# Mutational analysis of a minibinder against a ketosteroid isomerase-related protein

The site on this ketosteroid isomerase-related protein from Pseudomonadota poses a mixed chemical problem. Aliphatic and aromatic side chains lie among basic residues, an acidic loop and an acidic C-terminus, and any polar group that a binder covers needs a substitute for the water it loses.

Target sequence: MSTEANVAVARQFYDCFSAGDLEGVMATMSEDARFRVPGKPDEFGSAGWYDKAKIRRLFELMISRLKNGLRMEVLSVLADGDRVALEVASDGELENGRRYNNEYFVLFTIANGKIKEVREYNDTLHAYKTWIED

Starting sequence of the 90-residue minibinder: SRPLTEQERKNLKTAAALALKVLRHGDKGAYKKLKKMSGLSEQIGKLFKLVQQYVAAKKEYKKNPTKKTKAEAKKVRSKVINQAFAQMVE

Predicted complex (target, then binder):
Amino acid sequence: MSTEANVAVARQFYDCFSAGDLEGVMATMSEDARFRVPGKPDEFGSAGWYDKAKIRRLFELMISRLKNGLRMEVLSVLADGDRVALEVASDGELENGRRYNNEYFVLFTIANGKIKEVREYNDTLHAYKTWIED
Amino acid sequence: SRPLTEQERKNLKTAAALALKVLRHGDKGAYKKLKKMSGLSEQIGKLFKLVQQYVAAKKEYKKNPTKKTKAEAKKVRSKVINQAFAQMVE
């Protein structure tokens, strides 16, 4: 597929996420997709490589803790062949009143029109303080 | 490494919920049940160890209420929540 088509797949992932369309998010991913959740596991226990089923469960848990979903905005794009890097900003409010407005740089690998691999990088301190810290 | 069974995932989620009851309510029944579960997997064992550390830190804070003992109890509490969250997504 063209680089432009690959960028569209990566953008669709976030467009579906912003719309609260979890089925749409999951449909952008191949069945053997892997997703890297950032952090050091001994510091941030949710960090590590997730298969498609496990990342779906993480997204479900996040959605269940959010008042009105999570808006995801693509700020910039770099792409070459089957690799798409997106700069992303999020904004949402947890049911406990905390604001989650993280910043991301995410590398997608696209194969056959589906996301095969995601390497997410973000502000893990903000993520920890928002989702974990008492 | 291998996929968890449905029962193994259920055990992880149950243990996570019990740990949170101990944190929120001092629930002695939840503590005892979590202790009985602590041998079922390495993750539940780790969770129970963190809950034990929290109970000890909370007791020390009650005995000697300082900024240091309060901070230690709060730090361990966050470690329990961190482990429980990780278990909920398994």
């Amino acid at each position: 597929m063209s680089t432009e088509a690959n960028v569209a797949v990566a953008r669709q992932f976030y467009d579906c996420f912003s719309a609260g369309d979890l089925e749409g998010v999951m449909a952008t991913m191949s069945e053997d997709a892997r997703f890297r959740v950032p952090g050091k596991p001994d510091e941030f226990g949710s960090a590590g490589w997730y298969d498609k089923a496990k990342i779906r469960r993480l997204f479900e848990l996040m959605i269940s803790r959010l008042k009105n979903g999570l808006r995801m905005e693509v700020l910039s794009v770099l792409a070459d062949g089957d690799r798409v890097a997106l700069e992303v900003a999020s904004d949402g409010e947890l049911e406990n009143g905390r604001r989650y407005n993280n910043e991301y740089f995410v590398l997608f690998t696209i194969a056959n029109g589906k996301i095969k691999e995601v390497r997410e990088y973000n502000d893990t301190l903000h993520a920890y303080k928002t989702w974990i810290e008492d | 490494s291998r996929p968890l069974t449905e029962q193994e995932r259920k055990n992880l989620k149950t243990a996570a919920a019990l740990a949170l009851k101990v944190l929120r309510h001092g629930d002695k029944g939840a503590y005892k049940k979590l202790k009985k579960m602590s041998g079922l997997s390495e993750q539940i064992g780790k969770l129970f160890k963190l809950v034990q550390q929290y109970v000890a830190a909370k007791k020390e804070y009650k005995k000697n209420p300082t900024k240091k003992t309060k901070a230690e109890a709060k730090k361990v509490r966050s470690k329990v929540i961190n482990q429980a969250f990780a278990q909920m997504v398994e």

All structures and binding outcomes here are computational predictions, not measurements. Each design is compared with the parent sequence, the best one up to that point. Mutations always refer to the binder.

## R77H/I81Y

In binder helix 4, Arg77 forms a salt bridge with target Asp134, and Ile81 rests against target Ile132. Predicted affinity after R77H/I81Y stands far above that of the starting sequence. His77 touches Asp134 without the salt bridge, while Tyr81 keeps the Ile132 contact and hydrogen-bonds to target Arg65, a plausible source of the gain. Both mutations carry forward.

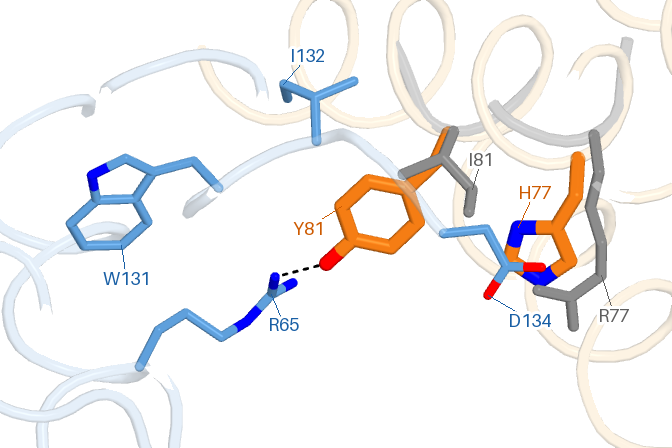
R77H/I81Y near target Arg65, Trp131, Ile132 and Asp134, with old side chains gray, new ones orange and target residues blue. These views use one predicted model apiece and draw its polar contacts as dashes; the text goes by what most predictions agree on, which may be fewer bonds.

## H77R/Y81N

Binder His77 touches target Asp134, and Tyr81 spans target Arg65 and Ile132. The H77R/Y81N variant's modelled grip is tighter than before. Arg77 regains its salt bridge, and Asn81 nestles among target Tyr128, Ile132, Glu133 and Asp134, hydrogen-bonding to the last through both backbone and side chain. A compact amide appears to suit this polar terminus. This design becomes the parent sequence.

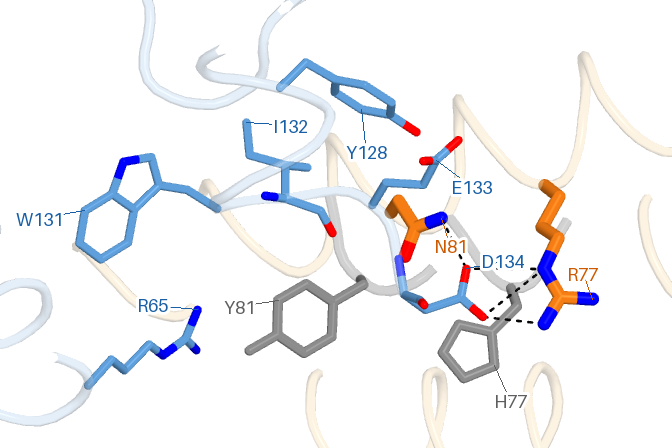
H77R/Y81N with target Arg65, Tyr128 and Trp131 through Asp134.

## R9N/L20F

In binder helix 1, Arg9 lies near the like-charged target Arg57, and Leu20 grazes target Asp134. The predicted verdict on R9N/L20F is impaired binding. Asn9 makes no stable contact, and Phe20 only brushes target Ile132 and Asp134. These contacts do not explain the loss.

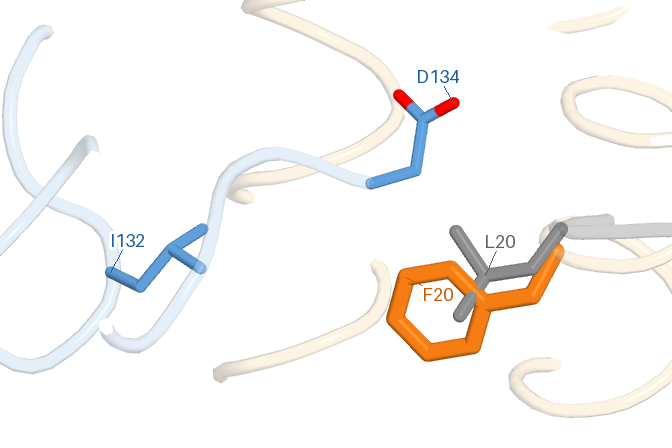
L20F beside target Ile132 and Asp134.

## S78T/Q83L

In binder helix 4, Ser78 lightly touches target Tyr128, and Gln83 has no steady partner. S78T/Q83L roughly matches the parent sequence in the predictions and is not retained. Thr78 leans on Tyr128, which gains a hydrogen bond with binder Asn81, but Leu83 stays unengaged and binder Val89 leaves target Tyr50. The changes may cancel.

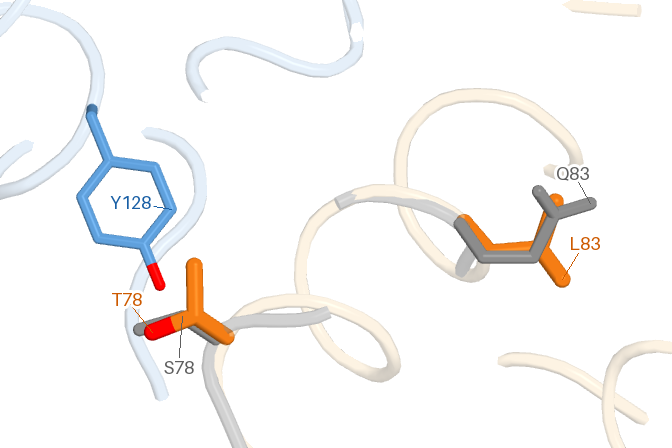
S78T/Q83L with target Tyr128.

## R9D/N81T

Binder Arg9 neighbors target Arg57, while Asn81 hydrogen-bonds to target Asp134. The R9D/N81T variant is predicted to bind far worse. Asp9 finds no partner despite its reversed charge. Thr81 bonds to target Tyr128 and touches Ile132 but abandons Glu133 and Asp134, suggesting that a short, branched alcohol cannot replace the amide.

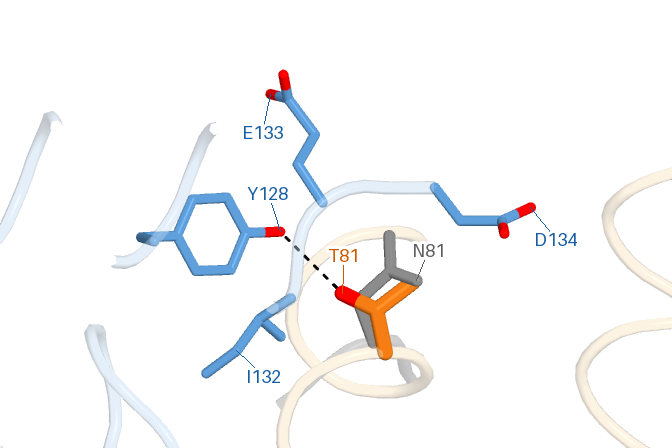
N81T among target Tyr128, Ile132, Glu133 and Asp134.

## L23I/A86R

Binder Leu23, in helix 1, lies against target Asp134, and Ala86, in helix 4, skims target Gly45. Computed affinity after L23I/A86R is about level with that of the parent sequence, which is kept. Ile23 makes only marginal contact, while Arg86 hydrogen-bonds to the backbone of target Pro41. Such a peripheral bond may offer little advantage over water.

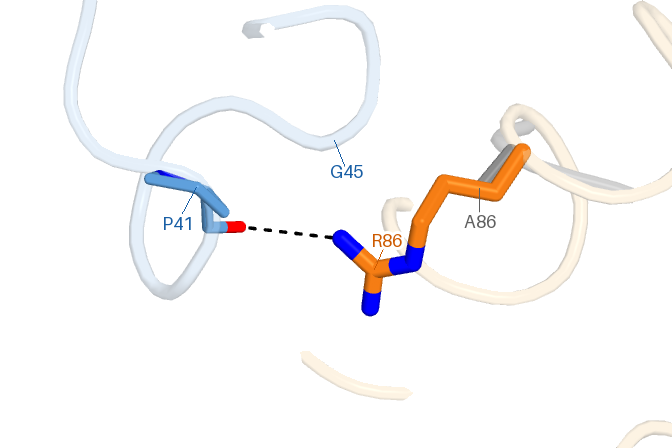
A86R beside target Pro41 and Gly45.

## F85L/E90D

Binder Phe85, in helix 4, sits among target Ser46, Leu58, Leu61, Trp131 and Ile132, and the terminal Glu90 pairs with target Lys54. The F85L/E90D variant's expected grip is far looser. Asp90 preserves the salt bridge, but Leu85 scarcely reaches its neighbors, and binder Asn81 loses part of its hold on target Asp134. Leucine probably underfills this largely hydrophobic pocket.

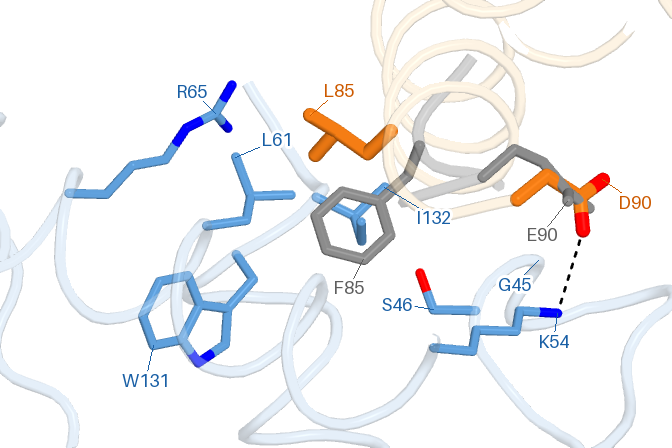
F85L/E90D with target Ser46, Lys54, Leu61, Trp131 and Ile132.

## R9K/L23Y

Binder Arg9 is close to target Arg57, and Leu23 contacts target Asp134. The computed verdict on R9K/L23Y is severely impaired binding. Lys9 and Tyr23 keep those neighbors, and binder Arg24 gains a salt bridge to Asp134, but binder Asn81 loses that residue entirely. The bulky tyrosine may displace the target's terminus from the amide.

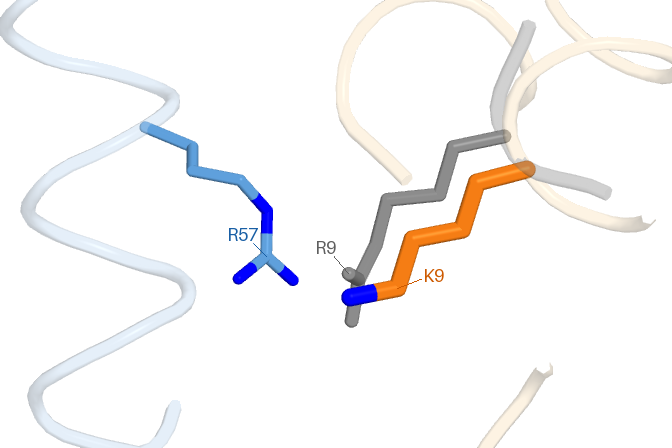
R9K near target Arg57.

## N82K/F85D

Binder Asn82, in helix 4, hydrogen-bonds to the backbone of target Asp42, Glu43 and Gly45, while Phe85 fills the pocket. N82K/F85D is predicted to underperform the parent sequence by a wide margin. No reliable bound structure emerges, so contacts cannot be assigned. Burying a carboxylate and removing the loop-binding amide are both likely to be costly.

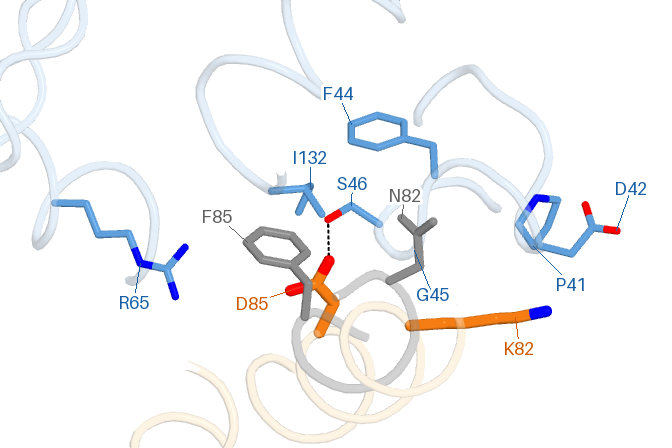
N82K/F85D with target Asp42, Phe44, Gly45, Ser46 and Ile132.

## N82L/F85S

Binder Asn82 and Phe85 engage the target's acidic loop and pocket, respectively. The N82L/F85S variant is expected to bind far worse. Leu82 touches target Glu43, Phe44 and Tyr128, but its side chain cannot hydrogen-bond, and Ser85 reaches only target Ile132. Lost polar bonds and a vacated pocket may both contribute.

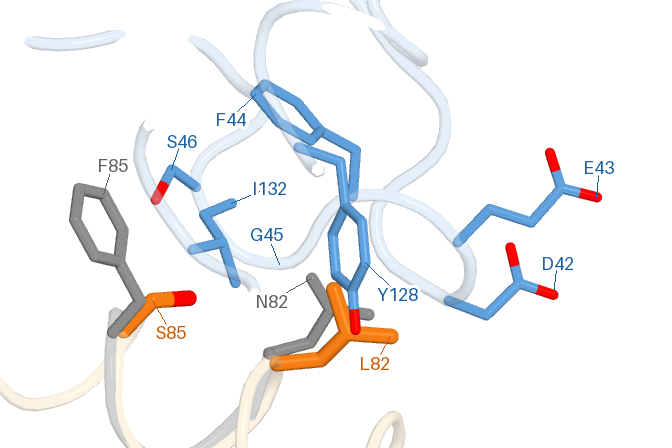
N82L/F85S with target Asp42 through Ser46, Tyr128 and Ile132.

## L23K/V89L

Binder Leu23 meets target Asp134, and Val89, in helix 4, fits against target Tyr50, Lys54 and Leu58. Predicted affinity after L23K/V89L falls below that of the parent sequence. Leu89 trades Lys54 for target Ser46. Binder Lys23 and Arg24 form salt bridges with Asp134, yet binder Asn81 loses its bond to that residue's backbone and some packing. The added charge pairs apparently do not repay the disturbed fit.

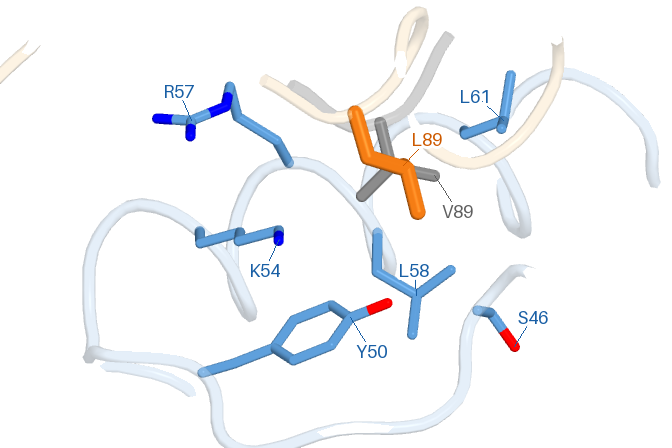
V89L among target Ser46, Tyr50, Lys54 and Leu58.

## S78D/E90S

Binder Ser78 grazes target Tyr128, and Glu90 forms a salt bridge with target Lys54. The S78D/E90S variant's modelled grip is essentially unchanged, and the parent sequence stays. Ser90 loses the bridge but keeps a backbone hydrogen bond to target Arg57. Asp78 bonds to Tyr128, albeit near the like-charged target Glu133, which pairs with binder Lys74. These gains may offset the loss.

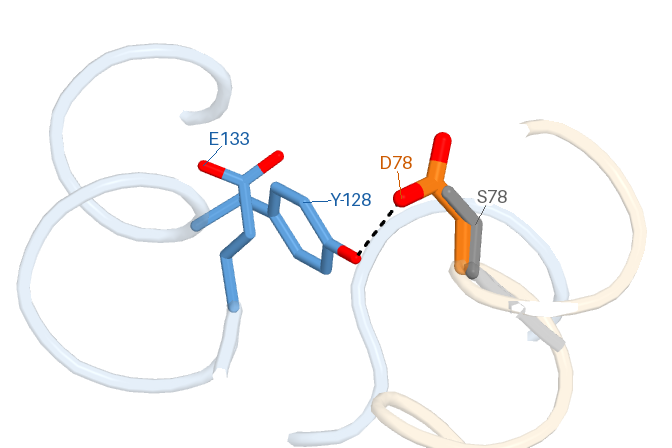
S78D beside target Tyr128 and Glu133.

## R24K/G29K

Binder Arg24, in helix 1, brushes target Asp134, while Gly29, in helix 2, has no steady partner. The predicted verdict on R24K/G29K is equivalent binding, and neither mutation is kept. Lys24 settles against Asp134 and Lys29 remains unengaged, consistent with both positions being peripheral.

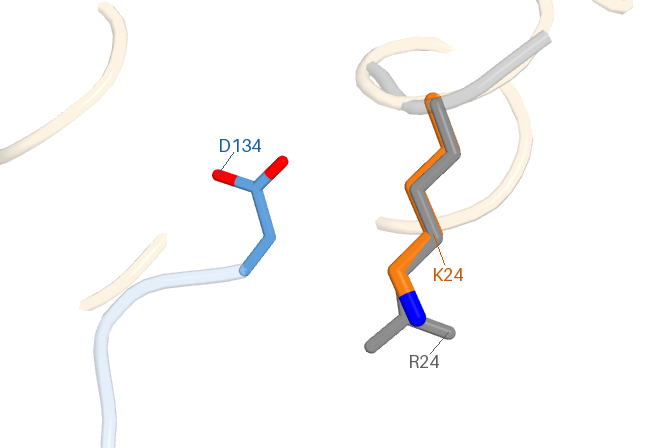
R24K beside target Asp134.

## R77K/V89A

Binder Arg77 pairs with target Asp134, and Val89 contacts target Tyr50, Lys54 and Leu58. R77K/V89A greatly underperforms the parent sequence in the predictions. Lys77 has no lasting contact, Ala89 only skims the target helix, and binder Asn81 loses its bond to the Asp134 side chain. Both ends of the interface probably suffer.

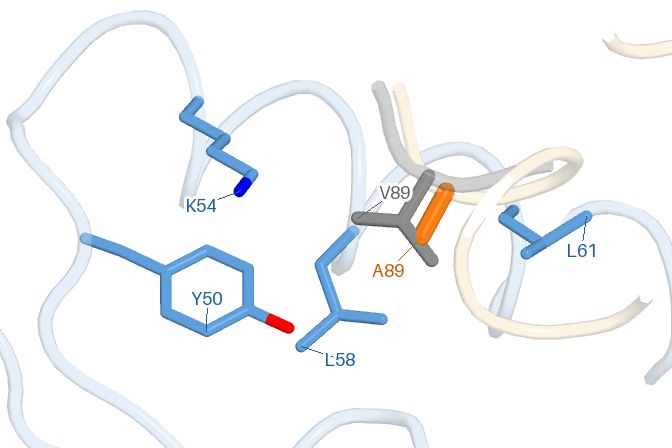
V89A with target Tyr50, Lys54, Leu58 and Leu61.

## F85Y/V89M

Binder Phe85 and Val89 both press against target Leu58. The F85Y/V89M variant is computed to bind far worse. Tyr85 stays in the pocket but loses Leu58. Met89 keeps target Tyr50 and Leu58, but loses target Lys54 and the backbone bond to target Arg57. The site may accommodate an added hydroxyl or a longer chain poorly.

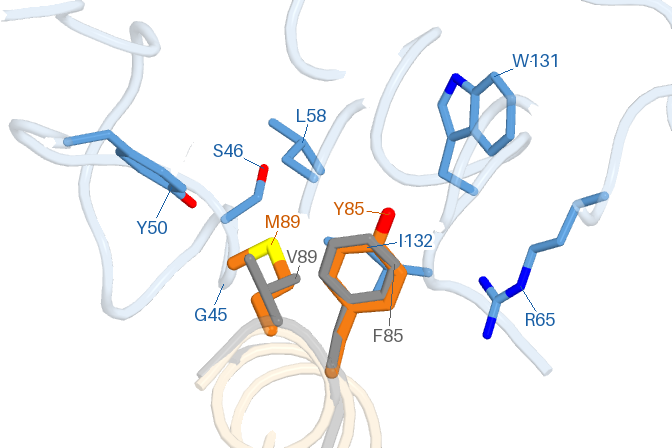
F85Y/V89M with target Ser46, Tyr50, Leu58, Trp131 and Ile132.

## K28E/Q87L

Binder Lys28, in helix 2, and Gln87, in helix 4, lack stable target contacts. Expected affinity after K28E/Q87L is about level with that of the parent sequence, which is retained. Neither replacement engages the target, which likely explains the tolerance.

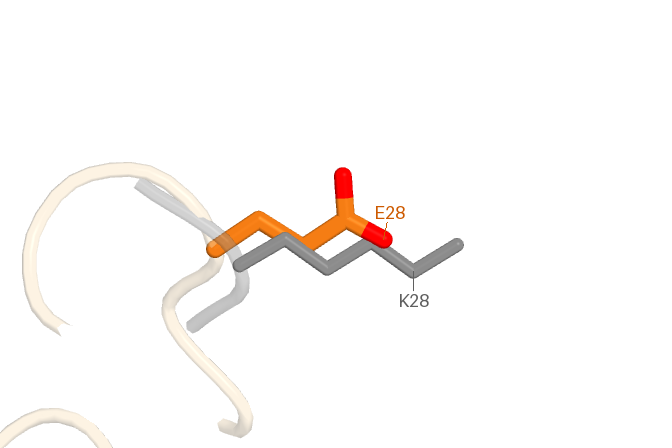
K28E, with no target residue near enough to draw.

## R77K/E90L

Binder Arg77 and Glu90 form salt bridges with target Asp134 and Lys54, respectively. The R77K/E90L variant's predicted grip is looser. Both bridges disappear, as does the bond from binder Asn81 to the Asp134 side chain. That bond is also missing in R77K/V89A, suggesting that arginine positions the target's terminus better than lysine does.

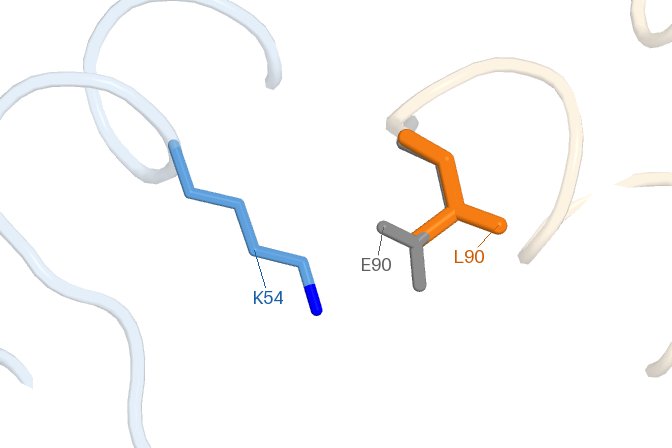
E90L beside target Lys54.

## L23H/R77Q

Binder Leu23 and Arg77 both contact target Asp134. The computed verdict on L23H/R77Q is impaired binding. His23 and Gln77 each hydrogen-bond to Asp134, and binder Arg24 takes over the salt bridge, but binder Asn81 loses packing and its bond to the Asp134 backbone. The new partners may draw the terminus away from Asn81.

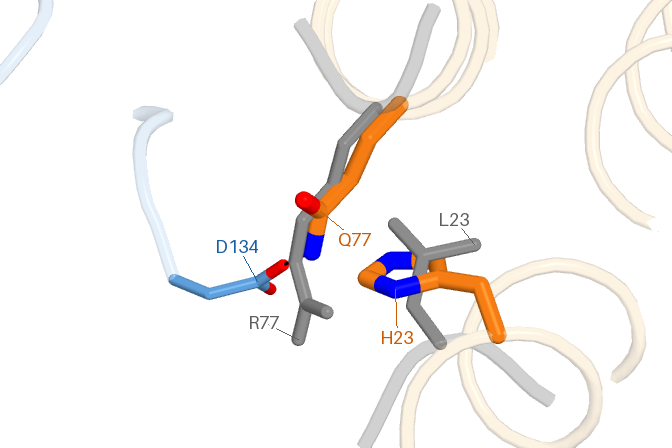
L23H/R77Q around target Asp134.

## I81N and the requirements of the site

The best design comes from H77R/Y81N. Because Arg77 is restored, it differs from the start only by I81N, which therefore accounts for its far better predicted binding.

Final sequence: SRPLTEQERKNLKTAAALALKVLRHGDKGAYKKLKKMSGLSEQIGKLFKLVQQYVAAKKEYKKNPTKKTKAEAKKVRSKVNNQAFAQMVE

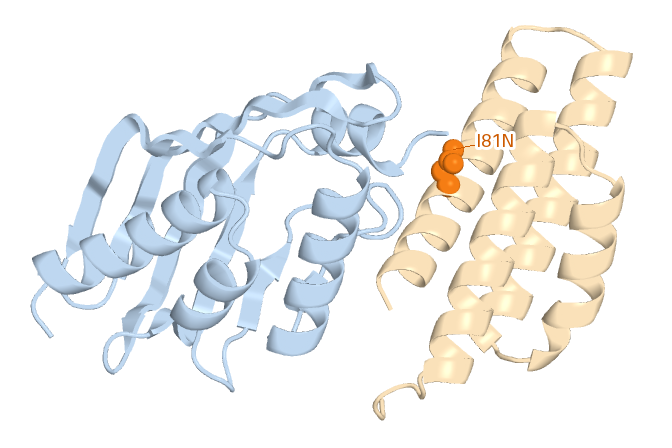
The final complex, with the target pale blue, the binder pale orange and the I81N side chain as orange spheres.

The predictions favor an interface carried by binder helix 4. Its nonpolar part places phenylalanine at 85 against target Leu58, Leu61, Trp131 and Ile132, and valine at 89 against target Tyr50 and Leu58. Its polar part uses asparagine at 82 for the target's loop backbone, and asparagine at 81 with arginine at 77 for target Asp134. An aliphatic residue suits binder position 23, whereas positions 78, 86 and 90 accept some variation.

The predictions disfavor designs that shrink or add polarity to binder Phe85, resize Val89 or replace either asparagine, although paired mutations leave the individual costs uncertain. They also argue against adding partners for target Asp134 at the expense of its hydrogen bonds with binder Asn81.